Student: The target is an antibiotic biosynthesis monooxygenase from Actinomycetota: MIVVTEHRAGDDFLAPATQLLEVLAAAEGFISGQVGRSPDEPDIWIVSTRWRDVGSMRRGFGSFDAKVAAAPVMLSASDRVSAYEVLVQATPGELVDRSSDRA

The starting nanobody is: EVQLVESGGGVVQPGGSLRLSCAASGSIGSIDVSAWYRQAPGKQRELVALITSDGRTHSADSVKGRFTISRVNAKDTVYLQMNSLRPEDTALYYCYMAVQRRSSFDNYWGQGTLVTVSS

Here is the predicted structure of the unmutated complex.
Amino acid sequence: MIVVTEHRAGDDFLAPATQLLEVLAAAEGFISGQVGRSPDEPDIWIVSTRWRDVGSMRRGFGSFDAKVAAAPVMLSASDRVSAYEVLVQATPGELVDRSSDRA
Amino acid sequence: EVQLVESGGGVVQPGGSLRLSCAASGSIGSIDVSAWYRQAPGKQRELVALITSDGRTHSADSVKGRFTISRVNAKDTVYLQMNSLRPEDTALYYCYMAVQRRSSFDNYWGQGTLVTVSS
């Protein structure tokens, strides 16, 4: 599972977004996460996380600590769909079909 | 279209109390998180308190012990009891609800209710 949110915010976004990732990174089934900022539009940010499956993602975001940490981040979140199944994944020299999230 | 409607704001002296209410204008669905945020003049909007569907609460340190969030599940209504009010609590107070979907949430915001604490 992939979760990506887009935000319009100032430089004070980085601290709460980092704290949210720290809480999520302690959850079972968390794979990776990133806070990014557009170099061309430096008030545009993303928070991206990757999870083993839908269940691990829901439990990670569903924890009380994650909801508290997410509260300051959600202020600036766009109203776009944020949760995605991983259907194809590539690493250097490898392409993998990730159909387990489809079931 | 579902809207969140806040009420209960007003002008109050330091040390006073107010109770804010927020209700959904229609069937909103399964609420996962309800919260109050505030925005003081010239400041960023900040979390005041939140309550989860299982009743657990969190409050910002600046209001801990003075403000209490609560909800009535049957009416999709959330309250903020504000006691021992201070001038620094003067702000526009916004209601927020996150409603569960299968793999995501719908986020709802109210228009805000003004609280003025003046001596």

Every structure and binding outcome discussed here is computed rather than measured.

Numbering sequentially along each chain, how does the nanobody fare with p.Arg56Asn in CDR2 and p.Asn107Phe in CDR3?

Tutor: It is a poorer predicted binder, so the starting sequence remains the working design. Originally, Arg56 rests against target Phe64 and Asn107 grazes target Met74. The candidate cannot be placed reliably on the target, leaving no new contacts to explain the decline.

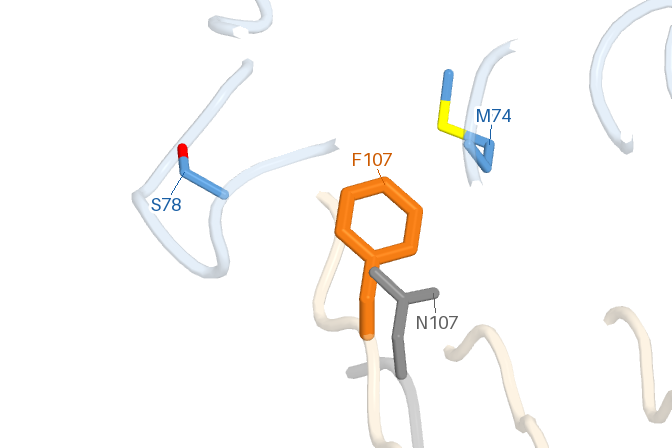
Mutation p.Asn107Phe near target Met74 and Ser78, with the old side chain gray, the new one orange and target residues blue. In every panel, a dashed line is a polar contact in that particular model; only those that persist from model to model count as bonds in the text.

Student: What about p.Asp32Ser in CDR1 with p.Leu50Asp in CDR2?

Tutor: That candidate scores far below the working design. Its binding position is uncertain, but the mutations remove the charge that pairs with target Lys67 and replace the leucine touching target Val68 with an acid. Either could be costly.

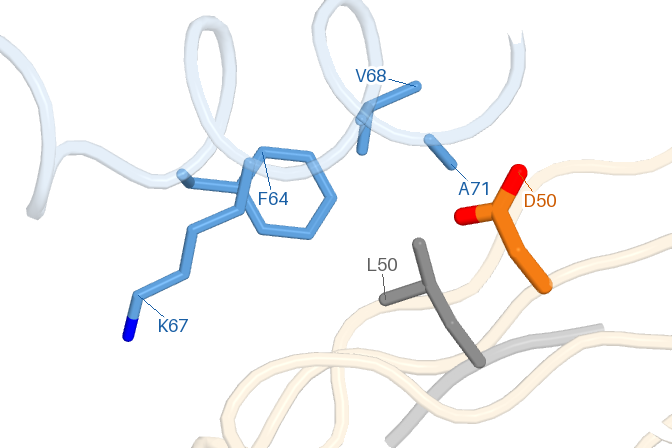
Mutation p.Leu50Asp with target Phe64, Lys67, Val68 and Ala71.

Student: And p.Ser103Val in CDR3?

Tutor: It is predicted to strengthen binding and enters the working design. Serine only brushes target Met57, Arg58 and Ala83, whereas valine settles against Val54 in a target helix. That nonpolar contact probably explains the gain.

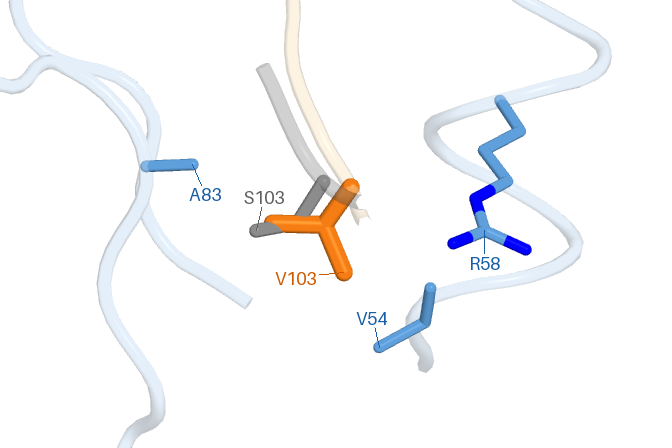
Mutation p.Ser103Val with target Val54, Arg58 and Ala83.

Student: What happens with p.Val33Glu, p.Thr57Leu and p.Asn107Leu, one in each CDR?

Tutor: Together they are predicted to be harmless, but bring no gain and are not kept. Glu33 loosens valine's contact with target Lys67, and residue 57 still only skims target Phe64. Leu107 lies against target Met74, Asp79, Arg80 and Val81, adding a backbone hydrogen bond to Asp79. Elsewhere, binder His58 and Val103 gain packing, while binder Arg101 approaches the similarly charged target Arg80. Gains and losses may cancel.

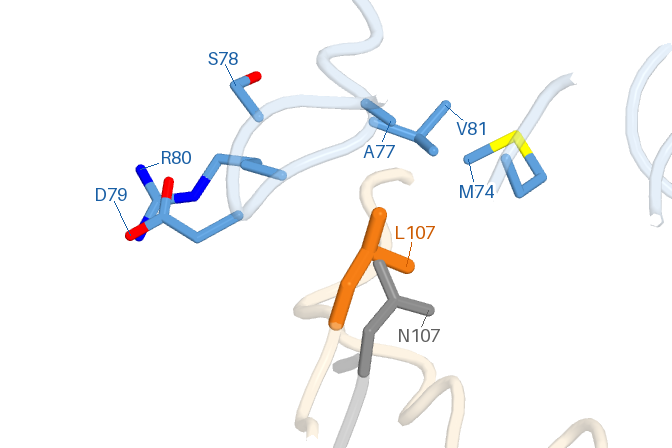
Mutation p.Asn107Leu with target Met74 and Ala77 through Val81.

Student: How about p.Arg102Glu, p.Ser104Gly and p.Phe105Trp in CDR3?

Tutor: This candidate outperforms the working design in silico and replaces it. Binder Arg102 sits against the target's own Arg102; glutamate removes that meeting of positive charges while keeping the backbone hydrogen bond to target Arg58. The larger Trp105 reaches target Met57 and Phe61, where phenylalanine has no stable contact. Gly104, like serine, just grazes target Ala83. Charge relief and added packing are both plausible causes, but neither is isolated.

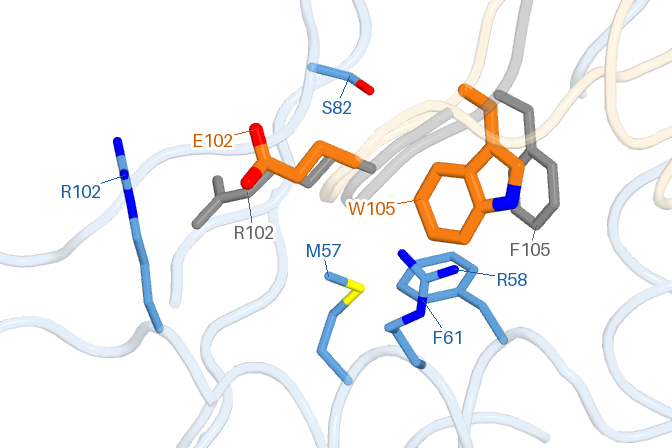
Mutations p.Arg102Glu and p.Phe105Trp with target Met57, Arg58, Phe61 and Arg102.

Student: What do p.Thr52Lys in CDR2 and p.Arg101Pro and p.Gly104Arg in CDR3 do?

Tutor: They are predicted to weaken binding greatly. Thr52 touches target Phe64 and Lys67; Lys52 instead contacts target Gly62, Ser63 and Phe64, perhaps repelled by Lys67. Pro101 engages target Arg58, and Arg104 hardly reaches target Val81. Meanwhile, framework Tyr37 and Gln44 lose their hydrogen bonds to target Ala71 and Asp12, and binder Leu50 leaves target Val68. The new contacts seem to come at the expense of the wider fit.

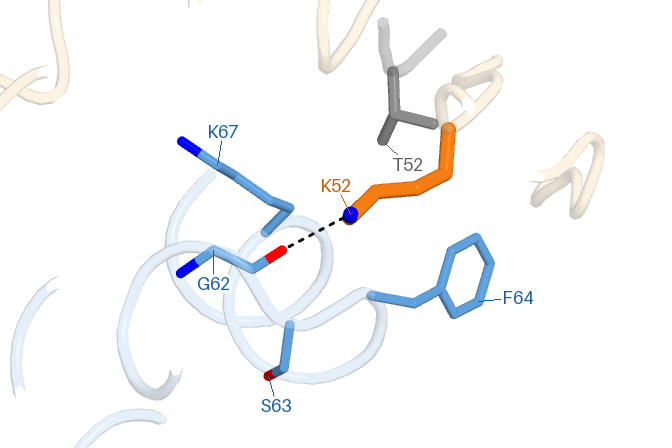
Mutation p.Thr52Lys with target Gly62, Ser63, Phe64 and Lys67.

Student: And p.Ser53Asp in CDR2?

Tutor: It scores about level with the working design and is not adopted. Serine has no lasting contact, while aspartate forms a salt bridge with target Lys67. That lysine already pairs with binder Asp32, so another acid may add little.

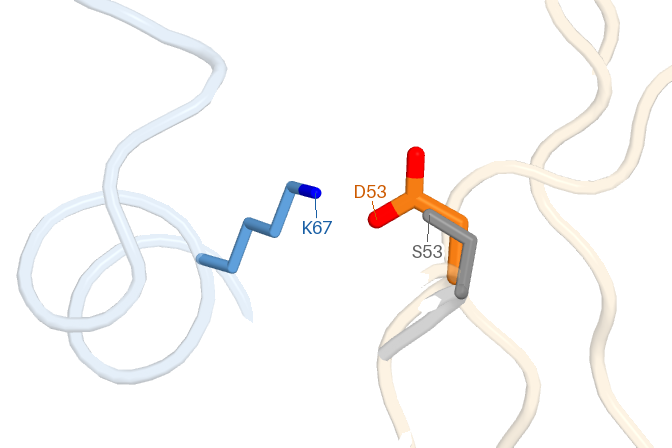
Mutation p.Ser53Asp with target Lys67.

Student: What comes of combining p.Asp32Tyr, p.Thr52Glu and p.Asn107Gly across the CDRs?

Tutor: The combination underperforms in silico. Tyr32 still contacts target Lys67, but the salt bridge passes to Glu52, which retains threonine's packing. Gly107 gains a backbone hydrogen bond with target Asp79. The charge may be better placed at position 32, though these contacts do not clearly explain the loss.

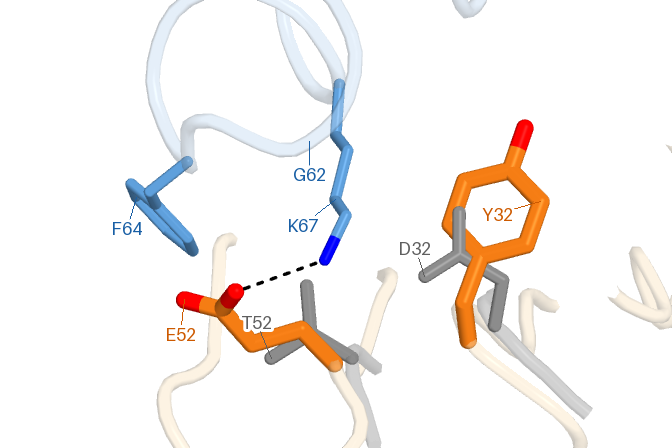
Mutations p.Thr52Glu and p.Asp32Tyr with target Gly62, Phe64 and Lys67.

Student: What about p.Glu102Gly alone?

Tutor: It is predicted to be harmful, so Glu102 stays. The hydrogen bond to target Arg58 uses the binder's backbone and survives, so no lost contact accounts for this. Glutamate's charge may suit the nearby target arginines, or glycine may make CDR3 too flexible.

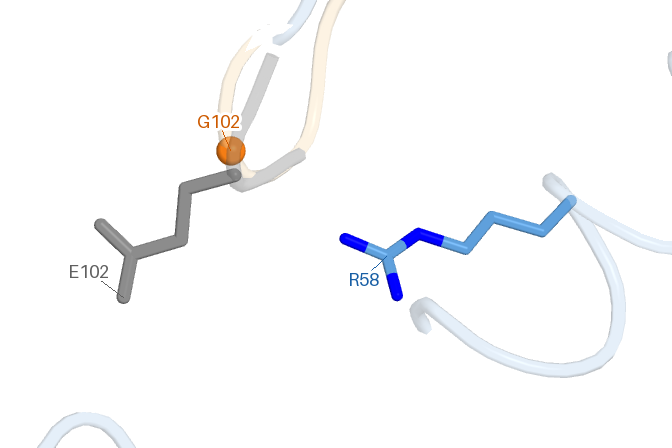
Mutation p.Glu102Gly with target Arg58.

Student: How do p.Ser30Asn in CDR1 and p.Ala98Asn in CDR3 fare?

Tutor: They give a better predicted binder, and both join the working design. The contacts say little about why: residue 30 has no consistent target partner before or after, and Asn98 gains only a glancing touch on target Met74. An effect on loop shape is possible, from either mutation.

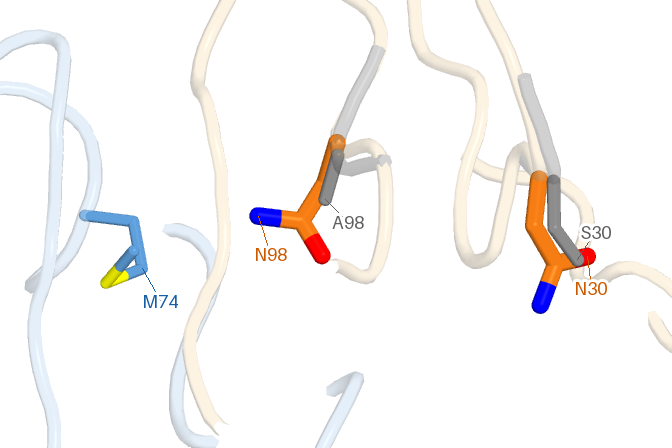
Mutations p.Ala98Asn and p.Ser30Asn with target Met74.

Student: And p.Val103Thr in CDR3?

Tutor: It is predicted to be harmless, though the working design keeps valine. Threonine holds the contact with target Val54 while giving up packing against target Ala83. Both side chains branch close to the backbone, unlike serine, so shape may matter more here than being strictly nonpolar.

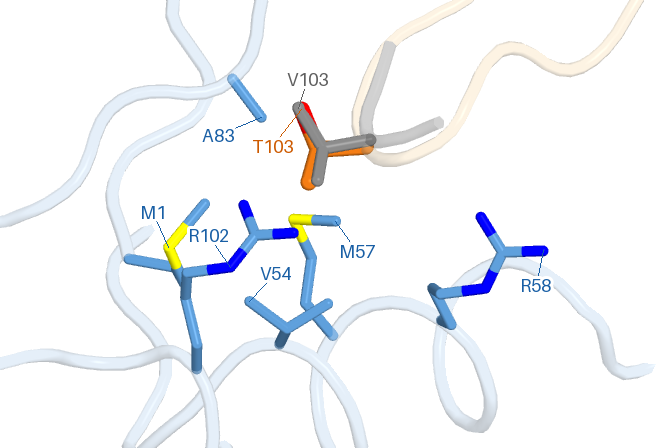
Mutation p.Val103Thr with target residues including Val54, Met57, Arg58 and Ala83.

Student: What about p.Arg56Lys in CDR2, with p.Tyr96Asn and p.Arg101Ile in CDR3?

Tutor: The candidate scores below the working design. Lys56 still meets target Phe64, while Asn96 loses tyrosine's faint contact with target Met74. In the working design, Arg101 now lies against target Arg80, despite their like charges, and hydrogen-bonds to the backbone of target Val81. Isoleucine keeps only the packing, and binder Asn107 also loses its bond to target Ser78. Those bonds may be worth more than the relief from repulsion.

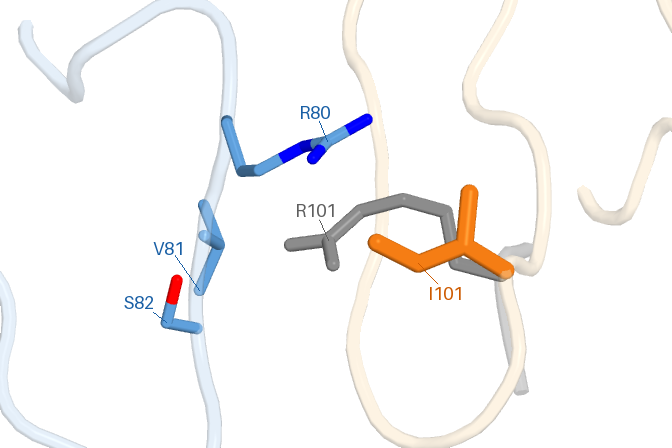
Mutation p.Arg101Ile with target Arg80, Val81 and Ser82.

Student: What is the effect of p.Tyr96Trp with p.Asn107Asp?

Tutor: This pair is predicted to be very harmful. Asn107 hydrogen-bonds to the backbone of target Ser78 and Asp79 and rests against Asp79, whereas neither Asp107 nor Trp96 maintains any target contact. Binder Arg101 also lets go of target Arg80 and Val81. An acid beside Asp79 plausibly pushes CDR3 away from this target loop, although the bulkier Trp96 may contribute.

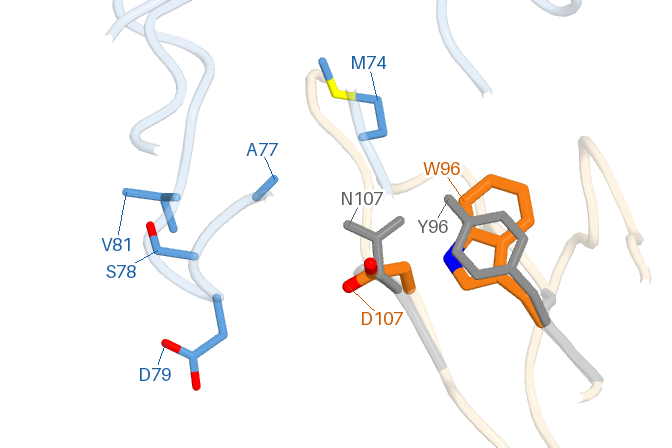
Mutations p.Asn107Asp and p.Tyr96Trp with target Met74, Ser78, Asp79 and Val81.

Student: How does p.Arg56Ser in CDR2 do?

Tutor: Predicted binding is essentially unchanged, and the working design stays as it is. Serine still touches target Phe64, and binder His58 now does too, possibly compensating for the shorter side chain.

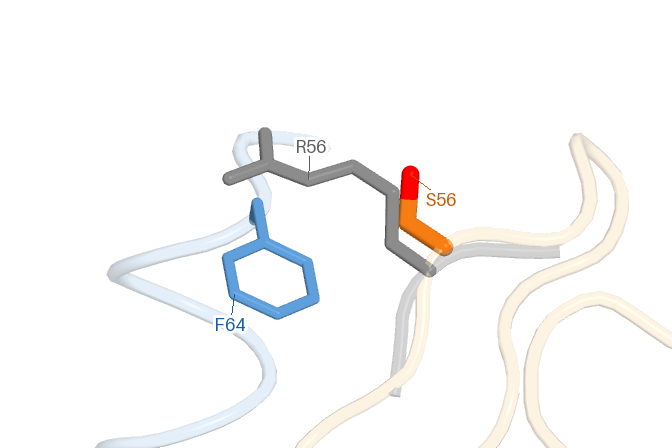
Mutation p.Arg56Ser with target Phe64.

Student: And p.Arg56Lys by itself?

Tutor: It scores on a par with the working design and is not kept. Lysine leans on target Phe64 as arginine does. This suggests that the earlier loss in the candidate containing Lys56 comes from p.Tyr96Asn, p.Arg101Ile or both.

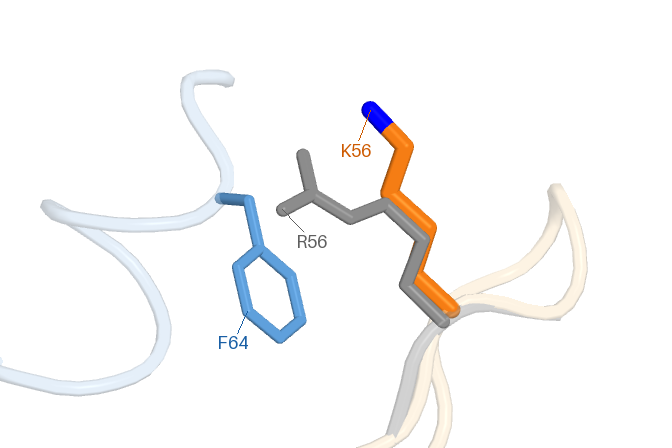
Mutation p.Arg56Lys with target Phe64.

Student: What about p.Thr57Leu in CDR2 with p.Trp105Val in CDR3?

Tutor: That is a much poorer predicted binder. Trp105 now nestles against target Val3, Phe61 and Val81, sharing a backbone hydrogen bond with Val81. The smaller valine holds none of these contacts, and binder Arg101 loses its grip on the target loop. Residue 57 skims target Phe64 either way, so losing the large ring is the likelier cause.

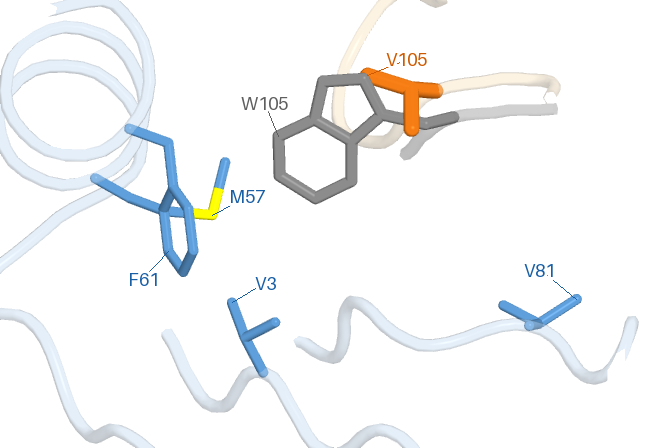
Mutation p.Trp105Val with target Val3, Met57, Phe61 and Val81.

Student: How does p.Asp32Glu fare alongside p.Tyr96Trp?

Tutor: Together they are predicted to weaken binding. Glu32 preserves the salt bridge with target Lys67, and Trp96, like tyrosine, brushes target Met74. The losses lie elsewhere: framework Arg45 leaves target Leu75, and binder Arg101 leaves target Arg80. Either larger side chain might shift the fit. Both candidates containing Trp96 underperform, but neither tests it alone.

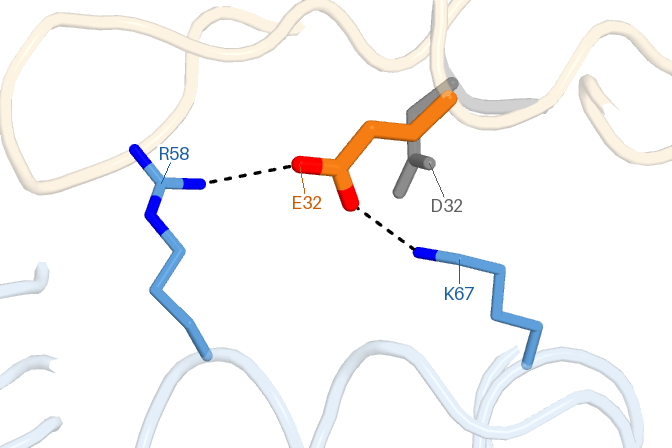
Mutation p.Asp32Glu with target Arg58 and Lys67.

Student: And p.Asn98Phe in CDR3?

Tutor: It underperforms severely in silico and is discarded. Phenylalanine loses asparagine's light touch on target Met74. Although binder Trp105 gains contact with target Ser82, binder Asp32 and Arg101 part from target Lys67 and Arg80, respectively. A bulky ring here probably disturbs the arrangement of the binding loops.

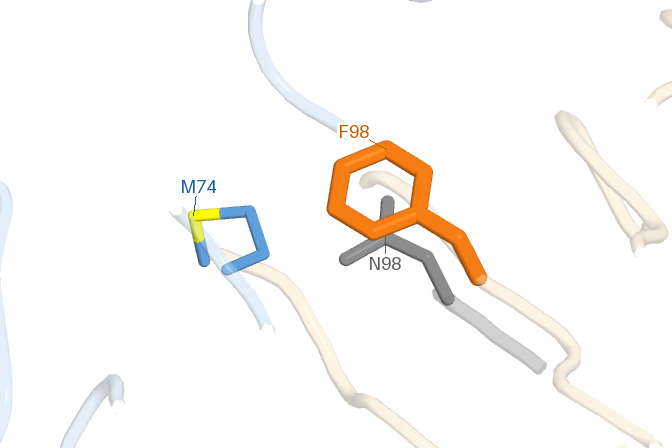
Mutation p.Asn98Phe with target Met74.

Student: Which design comes out best overall?

Tutor: The one carrying p.Ser30Asn, p.Ala98Asn, p.Arg102Glu, p.Ser103Val, p.Ser104Gly and p.Phe105Trp. It scores far above the start and has a confidently predicted interface. Its sequence is: EVQLVESGGGVVQPGGSLRLSCAASGSIGNIDVSAWYRQAPGKQRELVALITSDGRTHSADSVKGRFTISRVNAKDTVYLQMNSLRPEDTALYYCYMNVQREVGWDNYWGQGTLVTVSS

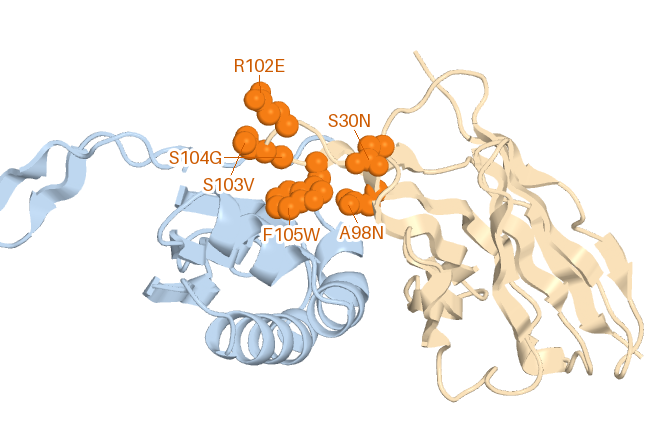
The whole final complex, with the target pale blue, the binder pale orange and side chains that differ from the start as orange spheres.

Student: What does this target want from a binder?

Tutor: Along the target's helical surface, the predictions favor an acid at binder position 32 facing Lys67, with Val33 and Thr52 alongside, and nonpolar Leu47 and Leu50 against target Ala71 and Val68. The framework takes part too: Tyr37, Arg45 and Trp109 meet target Leu75, and Gln44 hydrogen-bonds to target Asp12.

In CDR3, they favor a large aromatic residue at 105 against target Val3, Phe61 and Val81, and a small branched one at 103 against target Val54. Binder Arg101 and Asn107 supply hydrogen bonds to the target loop's backbone. In the final model, the acids Glu102 and Asp106 form salt bridges with target Arg102 and Arg80, respectively. Position 56 in CDR2 is more forgiving, accepting lysine or serine.

The predictions argue against glycine at 102 and a bulky ring at 98. Less certainly, because these mutations come in combinations, they disfavor acids at 50 or 107, lysine at 52, tryptophan at 96 and a small side chain at 105.